# Nanobody variants against a flavodoxin-like protein from Parasutterella excrementihominis

Target sequence: MFGRRIFLLGAAYFMVGFTRPSGAAESRTLVAFFSRLPEMPFGADAVTHATASTGNVEEAAKTIGTLTGADLYAIRSSRKYPVLHRQNSIEAKKELDENARPPLSSPSVDLSKYSTVFIGFPIWWYEEPMIVRSFLEKYDWQGKTVIPFCVSMEVGIDRAENNIKRFCKGARVLSGRRFESGQTVRPDEITAWLKTIQKENE

Starting nanobody (VHH): EVQLVESGGGLVQPGRSLTLSCAASGFAVDDWVVGWYRQAPGKQRELVAAIWIIGTNYADSVKGRFTISRDNAKNSIYLQMNSLRPEDTALYYCAALDASVKKDYWGQGTQVTVSS

Structure prediction before any mutation:
């Protein structure tokens, strides 16, 4: 009975079942992610030619949050990226070639509250988007555990992961995960990945 | 069929300890997010402690006093409650989340009353 489950979960239905109601414990895990999807209803996050209504960074971030109790933090740029995939690919390349730091429009987060931070992004030109670098450079990462994840058609996370290791000085950066663009991210797949990460962090 | 059965509640004096147990069936306790919630009369239900897939966390009011654990062989979760206070008086629920279908499950609750 779908209506009865709303009573148990409040406004954010199933996804808030284990999220913190008012007065709940403060999370020690953050999922910070960049996704175009809320503003780009016709395109994928990645700069590939794939179209995707599912299998995006925001979907993966929400699922990780459900499984870890993490707070979600959307990394947002004050500049609007083009809706059309090809135009976004051009803008992304320009940002990369200029080594740009697009300005953040998202509110500051108190990172001192979090010991573990997932960092999620689409792959743009083999690496993380420059707006993610704007975010990474804003904060002190000493002593944090950092877990990258990405969405792409084919390109792996290795270059982005290596970059994150360089930007997150003093952090322990664990093995990241690529999710395939356009494929629904299954909670059991994320559960298995998280168990592997937990063993790595031991 | 998913079932959660709590036990171990009761009446105790301030400063004493209790252990709550939750026997789970129909799922493996290490595959789902599991935890304890409580609800005092006239108050909103609140999270007490959770074992997420990665990590655990506690309500600020119980940190250092309560410990959540699980036993995968017995398919059970526990809440060790030490240094109990009158403010801990509540109906305590075991809960579990099946993230695959975005459905949570709740036990019937076990009453804990801390009173001199």
């Amino acid at each position: 009975m779908f209506g009865r489950r709303i009573f148990l979960l409040g406004a954010a239905y199933f996804m808030v079942g284990f999220t913190r109601p008012s007065g709940a414990a403060e999370s020690r895990t953050l999922v910070a992610f960049f996704s175009r999807l809320p503003e780009m209803p016709f395109g994928a996050d990645a700069v590939t030619h794939a179209t995707a209504s599912t299998g995006n960074v925001e979907e993966a971030a929400k699922t990780i949050g459900t499984l870890t109790g993490a707070d979600l933090y959307a990394i947002r740029s004050s500049r609007k990226y083009p809706v059309l995939h090809r135009q976004n690919s051009i803008e992304a390349k320009k940002e990369l070639d200029e080594n740009a730091r697009p300005p953040l429009s998202s509110p500051s987060v108190d990172l001192s509250k979090y010991s573990t931070v997932f960092i999620g992004f689409p792959i743009w030109w083999y690496e993380e988007p420059m707006i993610v670098r704007s975010f990474l450079e804003k904060y002190d990462w000493q002593g944090k555990t950092v877990i990258p994840f990405c969405v792409s058609m084919e390109v792996g996370i290795d270059r982005a992961e290596n970059n994150i290791k360089r930007f997150c000085k003093g952090a322990r950066v664990l093995s990241g995960r690529r999710f395939e663009s356009g494929q629904t991210v299954r909670p059991d797949e994320i559960t298995a990945w998280l168990k592997t990460i937990q063993k790595e962090n031991e | 069929e998913v079932q959660l059965v709590e036990s171990g509640g009761g009446l105790v004096q301030p400063g004493r300890s209790l252990t709550l147990s939750c026997a789970a069936s129909g799922f493996a306790v290490d595959d789902w997010v599991v935890g304890w919630y409580r609800q005092a009369p006239g108050k909103q239900r609140e999270l007490v402690a959770a074992i997420w897939i990665i990590g655990t966390n506690y309500a600020d009011s119980v940190k250092g006093r309560f410990t959540i654990s699980r036993d995968n062989a017995k398919n059970s979760i526990y809440l060790q409650m030490n240094s109990l206070r009158p403010e801990d008086t509540a109906l305590y629920y075991c809960a579990a989340l099946d993230a695959s279908v975005k459905k949570d499950y709740w036990g019937q609750g076990t009453q804990v009353t801390v009173s001199s």

The site on this flavodoxin-like domain-containing protein combined helical residues, including L67, T68, T191, L194, K195 and I197, with loop residues such as F18 and G69. In the starting model, the nanobody's CDR2 residues W52, I53 and I54 lay across the helices, while D30 and D31 of CDR1 formed salt bridges with target K195. Binder V33, Y37, W52 and L97 gathered around target F18.

All structures and binding effects were predicted by computation, and none was measured experimentally. Numbering is sequential along each chain and follows no antibody scheme. Each step was built on, and compared with, the best design up to that point, called the reference.

## The binder loops around target F18 and the helices

In step 1, the CDR2 replacement W52N made the modelled interaction much weaker. The tryptophan had covered target F18, L67, T68 and G69, whereas the asparagine variant could not be placed reliably. A small polar amide was probably a poor substitute for a broad ring on this surface.

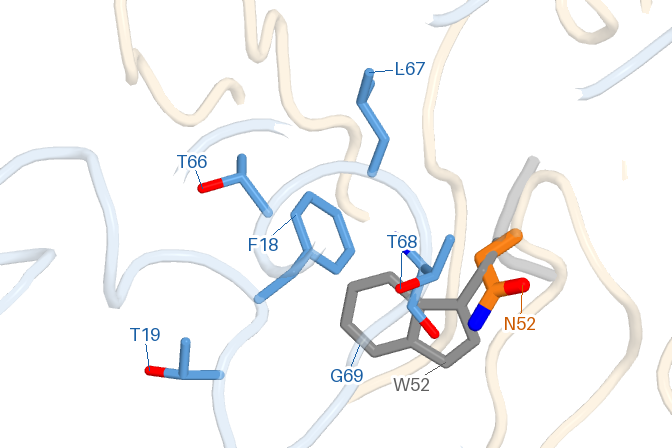
W52N is overlaid on the earlier design's pose near target F18 and T66 to G69, with the old side chain gray, the new one orange and target residues blue. The close-ups each come from a single predicted structure, whose polar contacts are dashed; some don't hold up in repeat predictions, and the text doesn't count them.

K102D, in CDR3, was step 2 and was predicted to be deleterious. The lysine had only grazed target F14 and M15, and no dependable arrangement emerged with aspartate. Such marginal contacts did not explain the cost of reversing the charge.

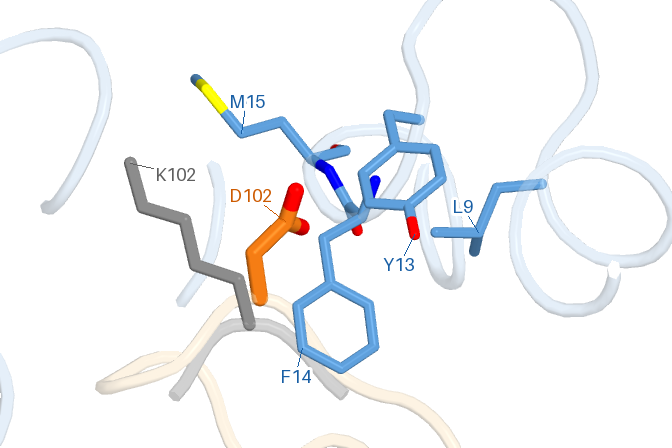
K102D is overlaid on the earlier pose beside target L9, Y13, F14 and M15.

Step 3, A96M in CDR3, was predicted to destabilize the complex. The alanine had sat at the fringe of target F18, and the variant's binding geometry was uncertain. There may have been too little room for a long side chain.

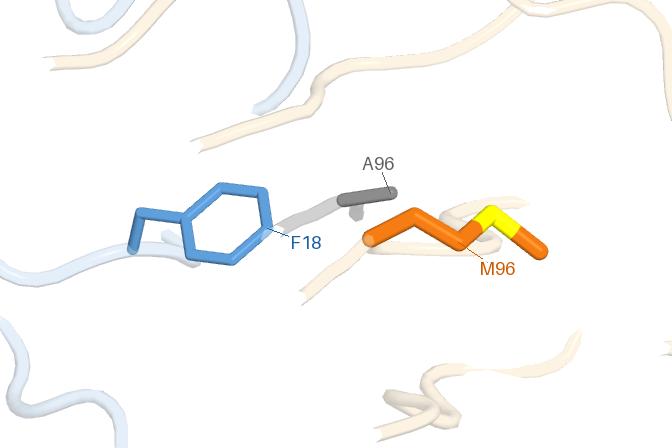
A96M is shown with target F18.

With V33F in step 4, the modelled interaction became far weaker. This CDR1 valine had nestled against target F18 and L67, and the phenylalanine variant found no convincing fit. The space between them likely suited a compact hydrophobic group better than a ring.

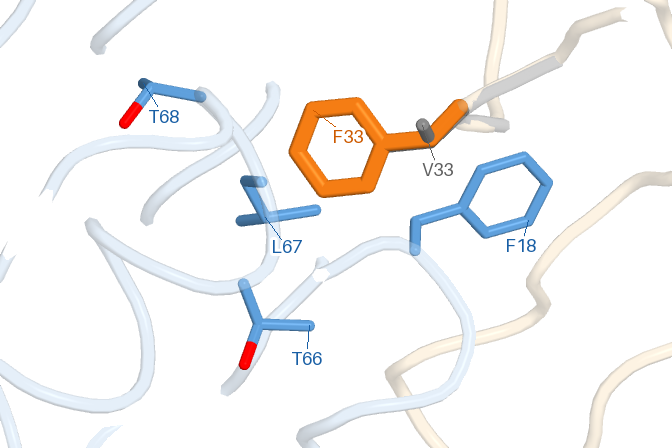
V33F is superimposed on the earlier pose among target F18, T66, L67 and T68.

Step 5 made the neighbouring replacement, V34F, which was predicted to be strongly deleterious. The valine had scarcely reached target F18, so lost contact hardly accounted for the result or for the variant's uncertain placement. This position usually faces the nanobody's core, where a rigid ring could have distorted CDR1.

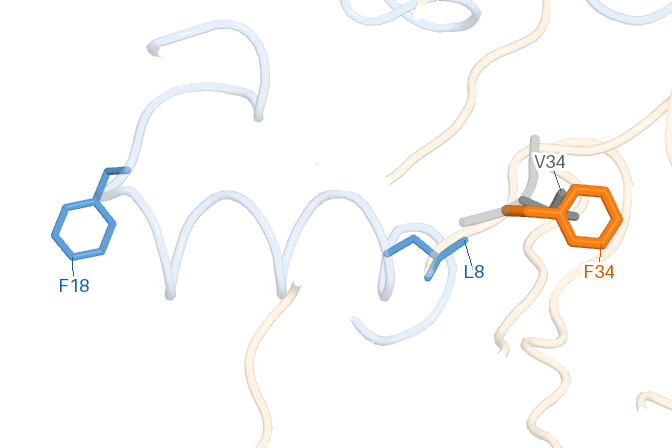
V34F appears with target L8 and F18.

I54V, the CDR2 replacement of step 6, greatly weakened the modelled interaction. The isoleucine had rested on target L194 and I197, and the valine variant gave no trustworthy complex. Since valine is only one carbon smaller, reach toward this hydrophobic helix face seemed to matter.

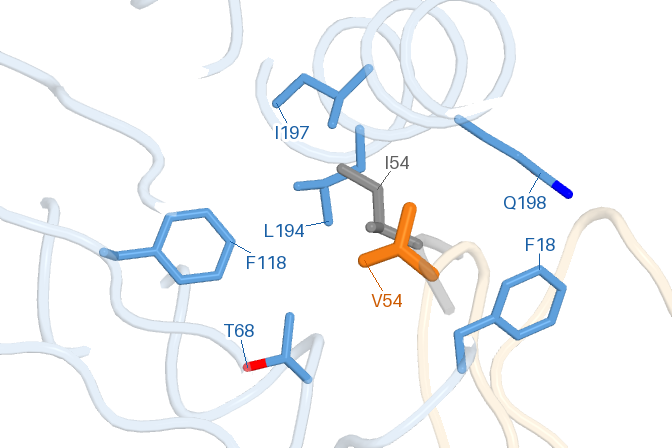
I54V is shown with target residues including L194, I197 and Q198.

## CDR2 along target L67 and L194

In step 7, W52F made the modelled interaction much stronger, and this variant succeeded the starting design as the reference. Phenylalanine kept the contacts with target L67, T68 and G69 but gave up the one with F18. The smaller ring may have seated more easily while still offering a flat nonpolar face, which asparagine had lacked.

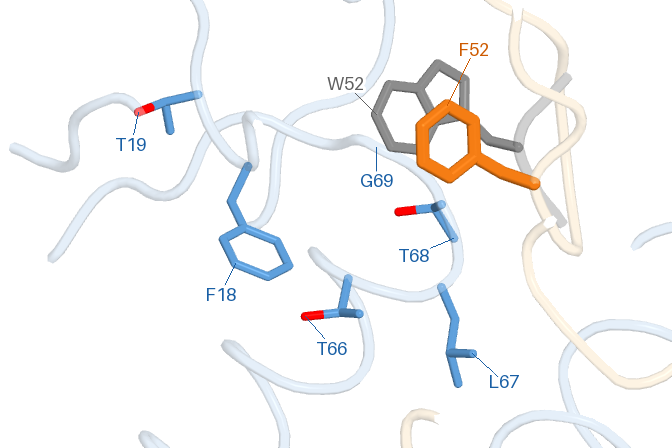
W52F is shown beside target F18, T19 and T66 to G69.

Step 8, I53Y, was predicted to destabilize the complex. Tyrosine retained the isoleucine's backbone hydrogen bond with target L67 and its packing against L67, T191 and L194, adding contact with K195 and a backbone hydrogen bond to Q198. However, the binder shifted: its D30 lost the salt bridge to target K195, and its I54 exchanged target L194 for T68. Accommodating the ring apparently cost more than the new contacts returned.

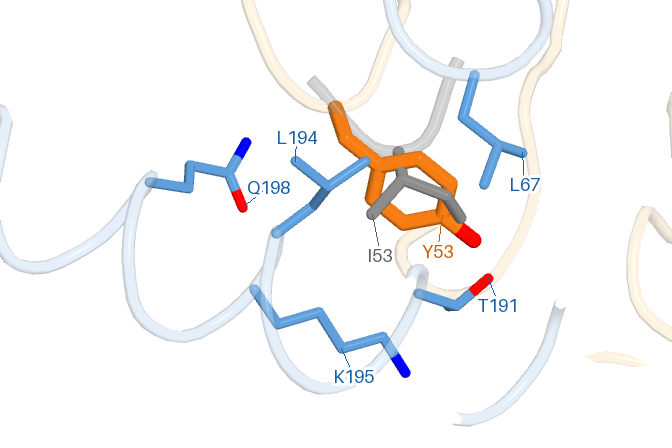
I53Y appears among target L67, T191, L194, K195 and Q198.

Step 9 combined I54L and G55N, a pair predicted to be highly deleterious. Binder I54 had lain against target L194 and I197, with G55 just brushing Q198, and the variant had no well-defined position. Leucine's different branching or the loss of glycine's backbone freedom could have been responsible, but the two were not separated.

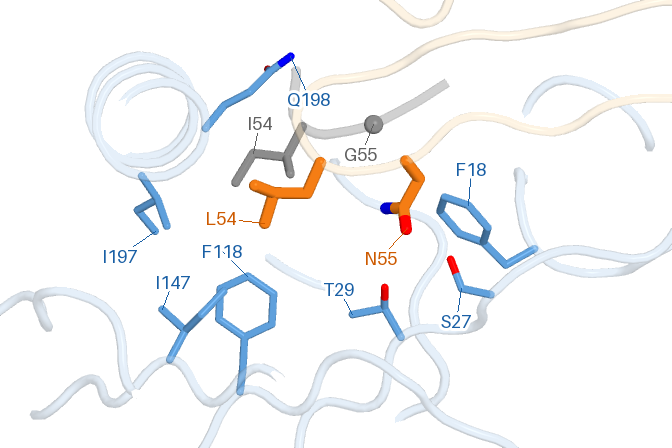
I54L and G55N are shown with target residues including F118, I197 and Q198.

In step 10, I53T together with D104A in CDR3 left the modelled interaction far weaker. In the reference, binder I53 had engaged target L67, T191 and L194, and D104 had leaned on target F14. The variant's contacts could not be assigned reliably. A hydroxyl in a largely nonpolar spot was a plausible cause, although D104A may have contributed.

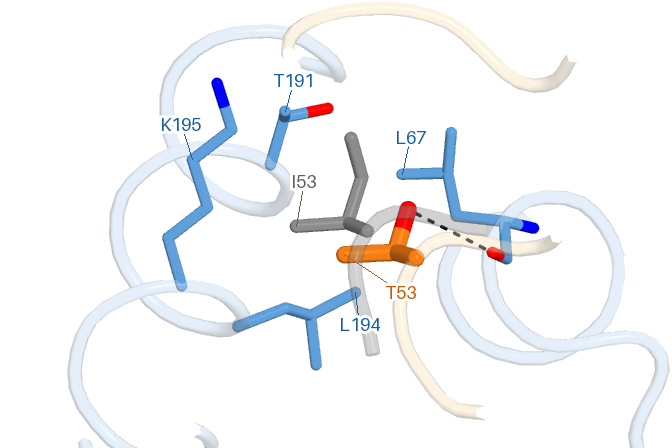
I53T is shown near target L67, T191, L194 and K195.

I53M alone, in step 11, was predicted to destabilize the complex severely. Methionine preserved the isoleucine's contacts and also reached target K195, but the binder moved and its I54 came away from target L194. Tyrosine had caused the same loss, suggesting that longer side chains at position 53 displaced their neighbour.

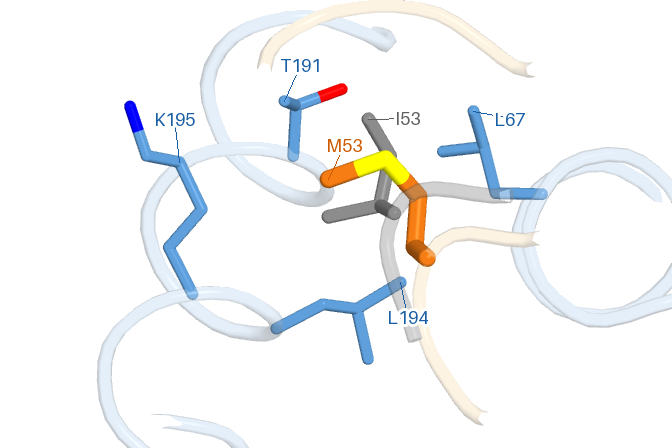
I53M is drawn against target L67, T191, L194 and K195.

Step 12 introduced F52G, and the modelled interaction weakened sharply. The ring that had covered target L67, T68 and G69 was gone, and no reliable binding mode remained. Glycine offered no side chain for packing and may also have loosened CDR2.

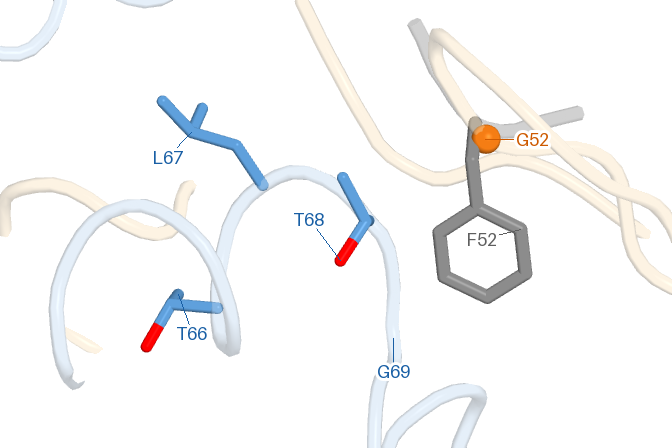
F52G is shown with target T66, L67, T68 and G69.

F52S, in step 13, was predicted to be very deleterious. The serine variant likewise lacked a credible placement on the L67 to G69 stretch of the target. Taken with asparagine and glycine, it pointed to a need for a sizeable nonpolar surface at binder position 52.

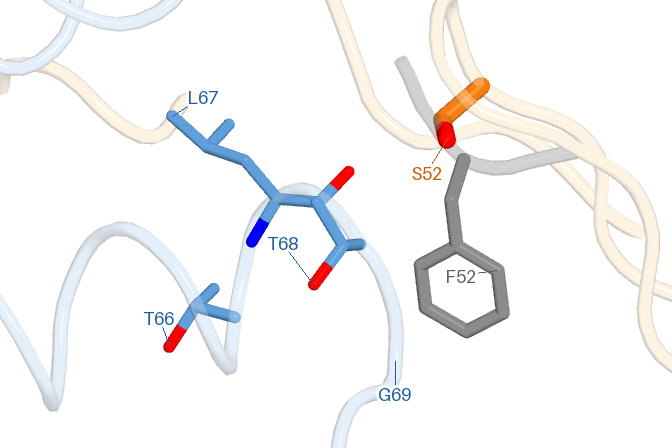
F52S is overlaid on the earlier pose next to target T66 to G69.

## CDR3 and the residues around the central patch

Step 14, A99S in CDR3, was predicted to be neutral and was not carried forward. Alanine had made glancing contact with target T66, L67 and P187, and serine was similarly peripheral, near P187 and D188. This edge of the site seemed to tolerate either small residue.

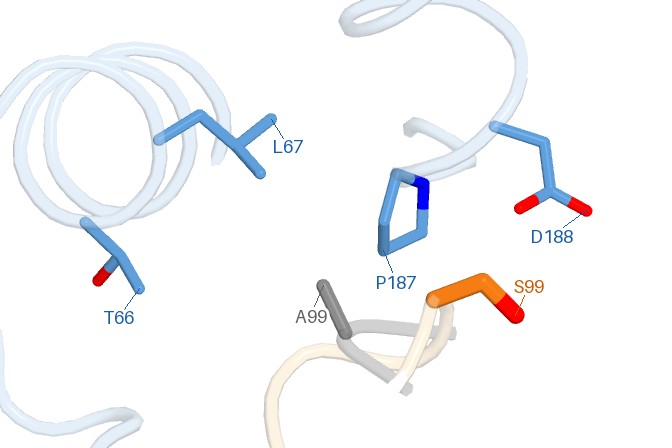
A99S appears beside target T66, L67, P187 and D188.

Step 15 combined Y58F in CDR2 with L97Y in CDR3, a pair predicted to be beneficial, and both entered the reference. Binder L97 had only skimmed target T66, whereas the tyrosine lay against G10, A11, F14 and T66 in a shifted complex. Binder position 58 stayed marginal, moving from target A25 toward F18 and T19. The broader packing of the Y97 ring offered a possible explanation, but neither replacement was tested alone.

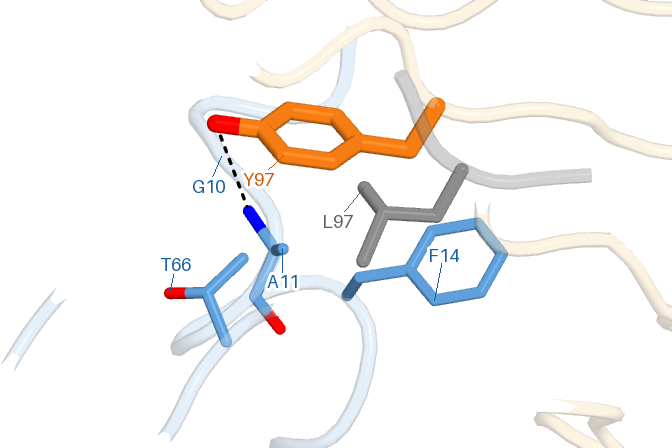
L97Y is shown with target G10, A11, F14 and T66.

D30W and I53V, made together in step 16, were predicted to destabilize the complex greatly. Tryptophan could not form the aspartate's salt bridge and hardly met target K195. Valine kept the backbone hydrogen bond and the packing partners of isoleucine, although the binder shifted. The lost charge pair, a looser fit at position 53, or both could have accounted for the decline.

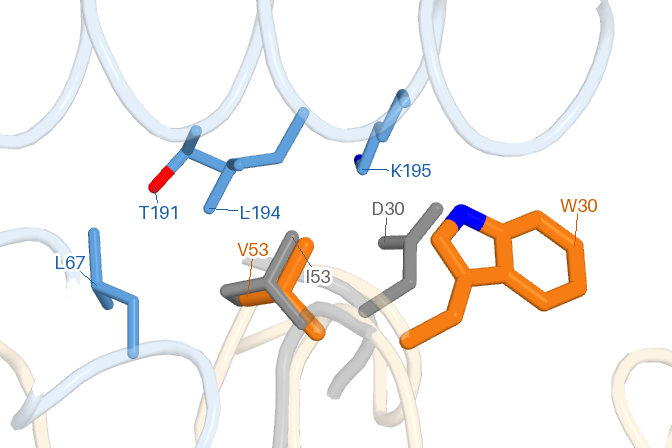
I53V and D30W are shown near target L67, T191, L194 and K195.

In step 17, V34M strengthened the modelled interaction and was added to the reference. Neither residue held a steady contact with the target, so direct contacts did not explain the gain. The binder did reposition, and flexible methionine may have filled space beneath CDR1 that the rigid phenylalanine of step 5 could not fit.

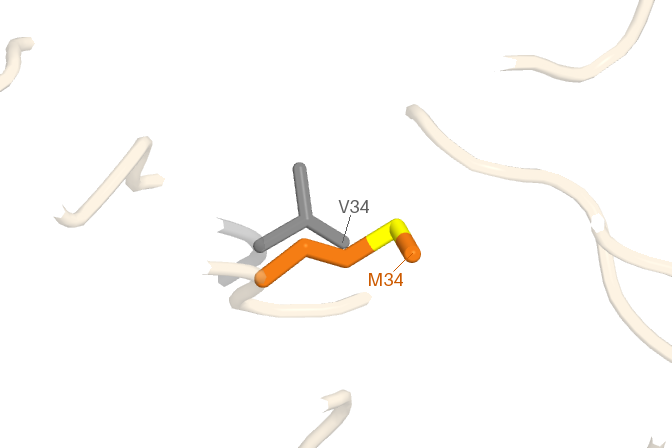
V34M is shown with no target residue close enough to be drawn.

D104S in CDR3, step 18, left the modelled interaction essentially unchanged, and the reference was retained. In this reference the aspartate had no persistent target contact. Serine lightly touched target F14, and a shift brought binder Y37 against that residue too, without evident benefit.

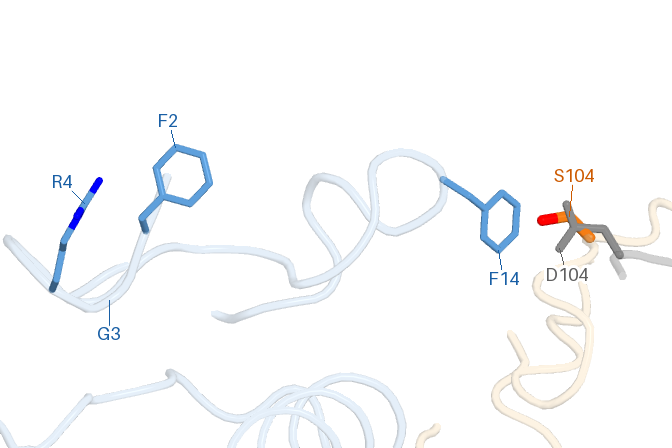
D104S appears with target F2, G3, R4 and F14.

## The interface as a whole

The best design carried V34M, W52F, Y58F and L97Y, and its modelled interaction was much stronger than that of the starting nanobody.

Final sequence: EVQLVESGGGLVQPGRSLTLSCAASGFAVDDWVMGWYRQAPGKQRELVAAIFIIGTNFADSVKGRFTISRDNAKNSIYLQMNSLRPEDTALYYCAAYDASVKKDYWGQGTQVTVSS

Its interface was predicted with confidence. CDR2 remained on the helices, while binder Y97 and A99 met target T66 and P187, respectively. The wider Y97 contacts of step 15 were not retained. Along the target's N-terminal region, binder Y37 lay against F2, L47 against M15 and N57 against F18, and binder D60 and K63 formed hydrogen bonds with target T19.

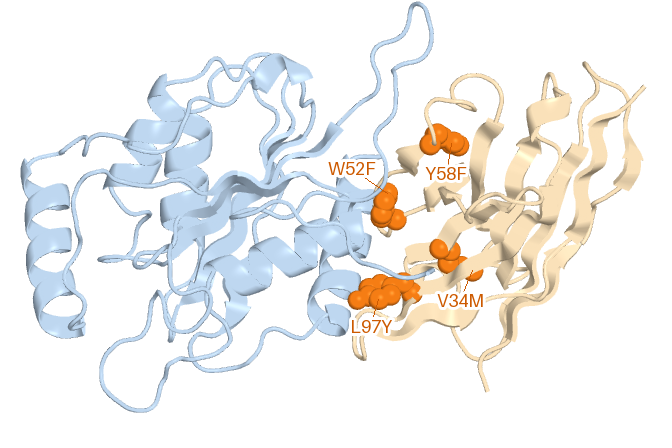
The whole final complex is shown with the target pale blue, the binder pale orange and the side chains that differ from the start as orange spheres.

The predictions favored a closely sized hydrophobic CDR2. That meant phenylalanine at 52 over target L67 to G69, isoleucine at 53 with its backbone bonded to target L67, and isoleucine at 54 reaching target L194 and I197. Around this core, the best models kept acidic residues at 30 and 31 beside target K195 and a compact valine at 33. Methionine at 34 and the F58 and Y97 pair were also favored, while positions 99 and 104 tolerated serine without gain.

The predictions argued against small or polar residues at 52, longer side chains at 53, shortening at 54, phenylalanine at 33 or 34, methionine at 96 and aspartate at 102. Extra contacts at one position were not predicted to help when they came with the loss of binder I54's packing against target L194.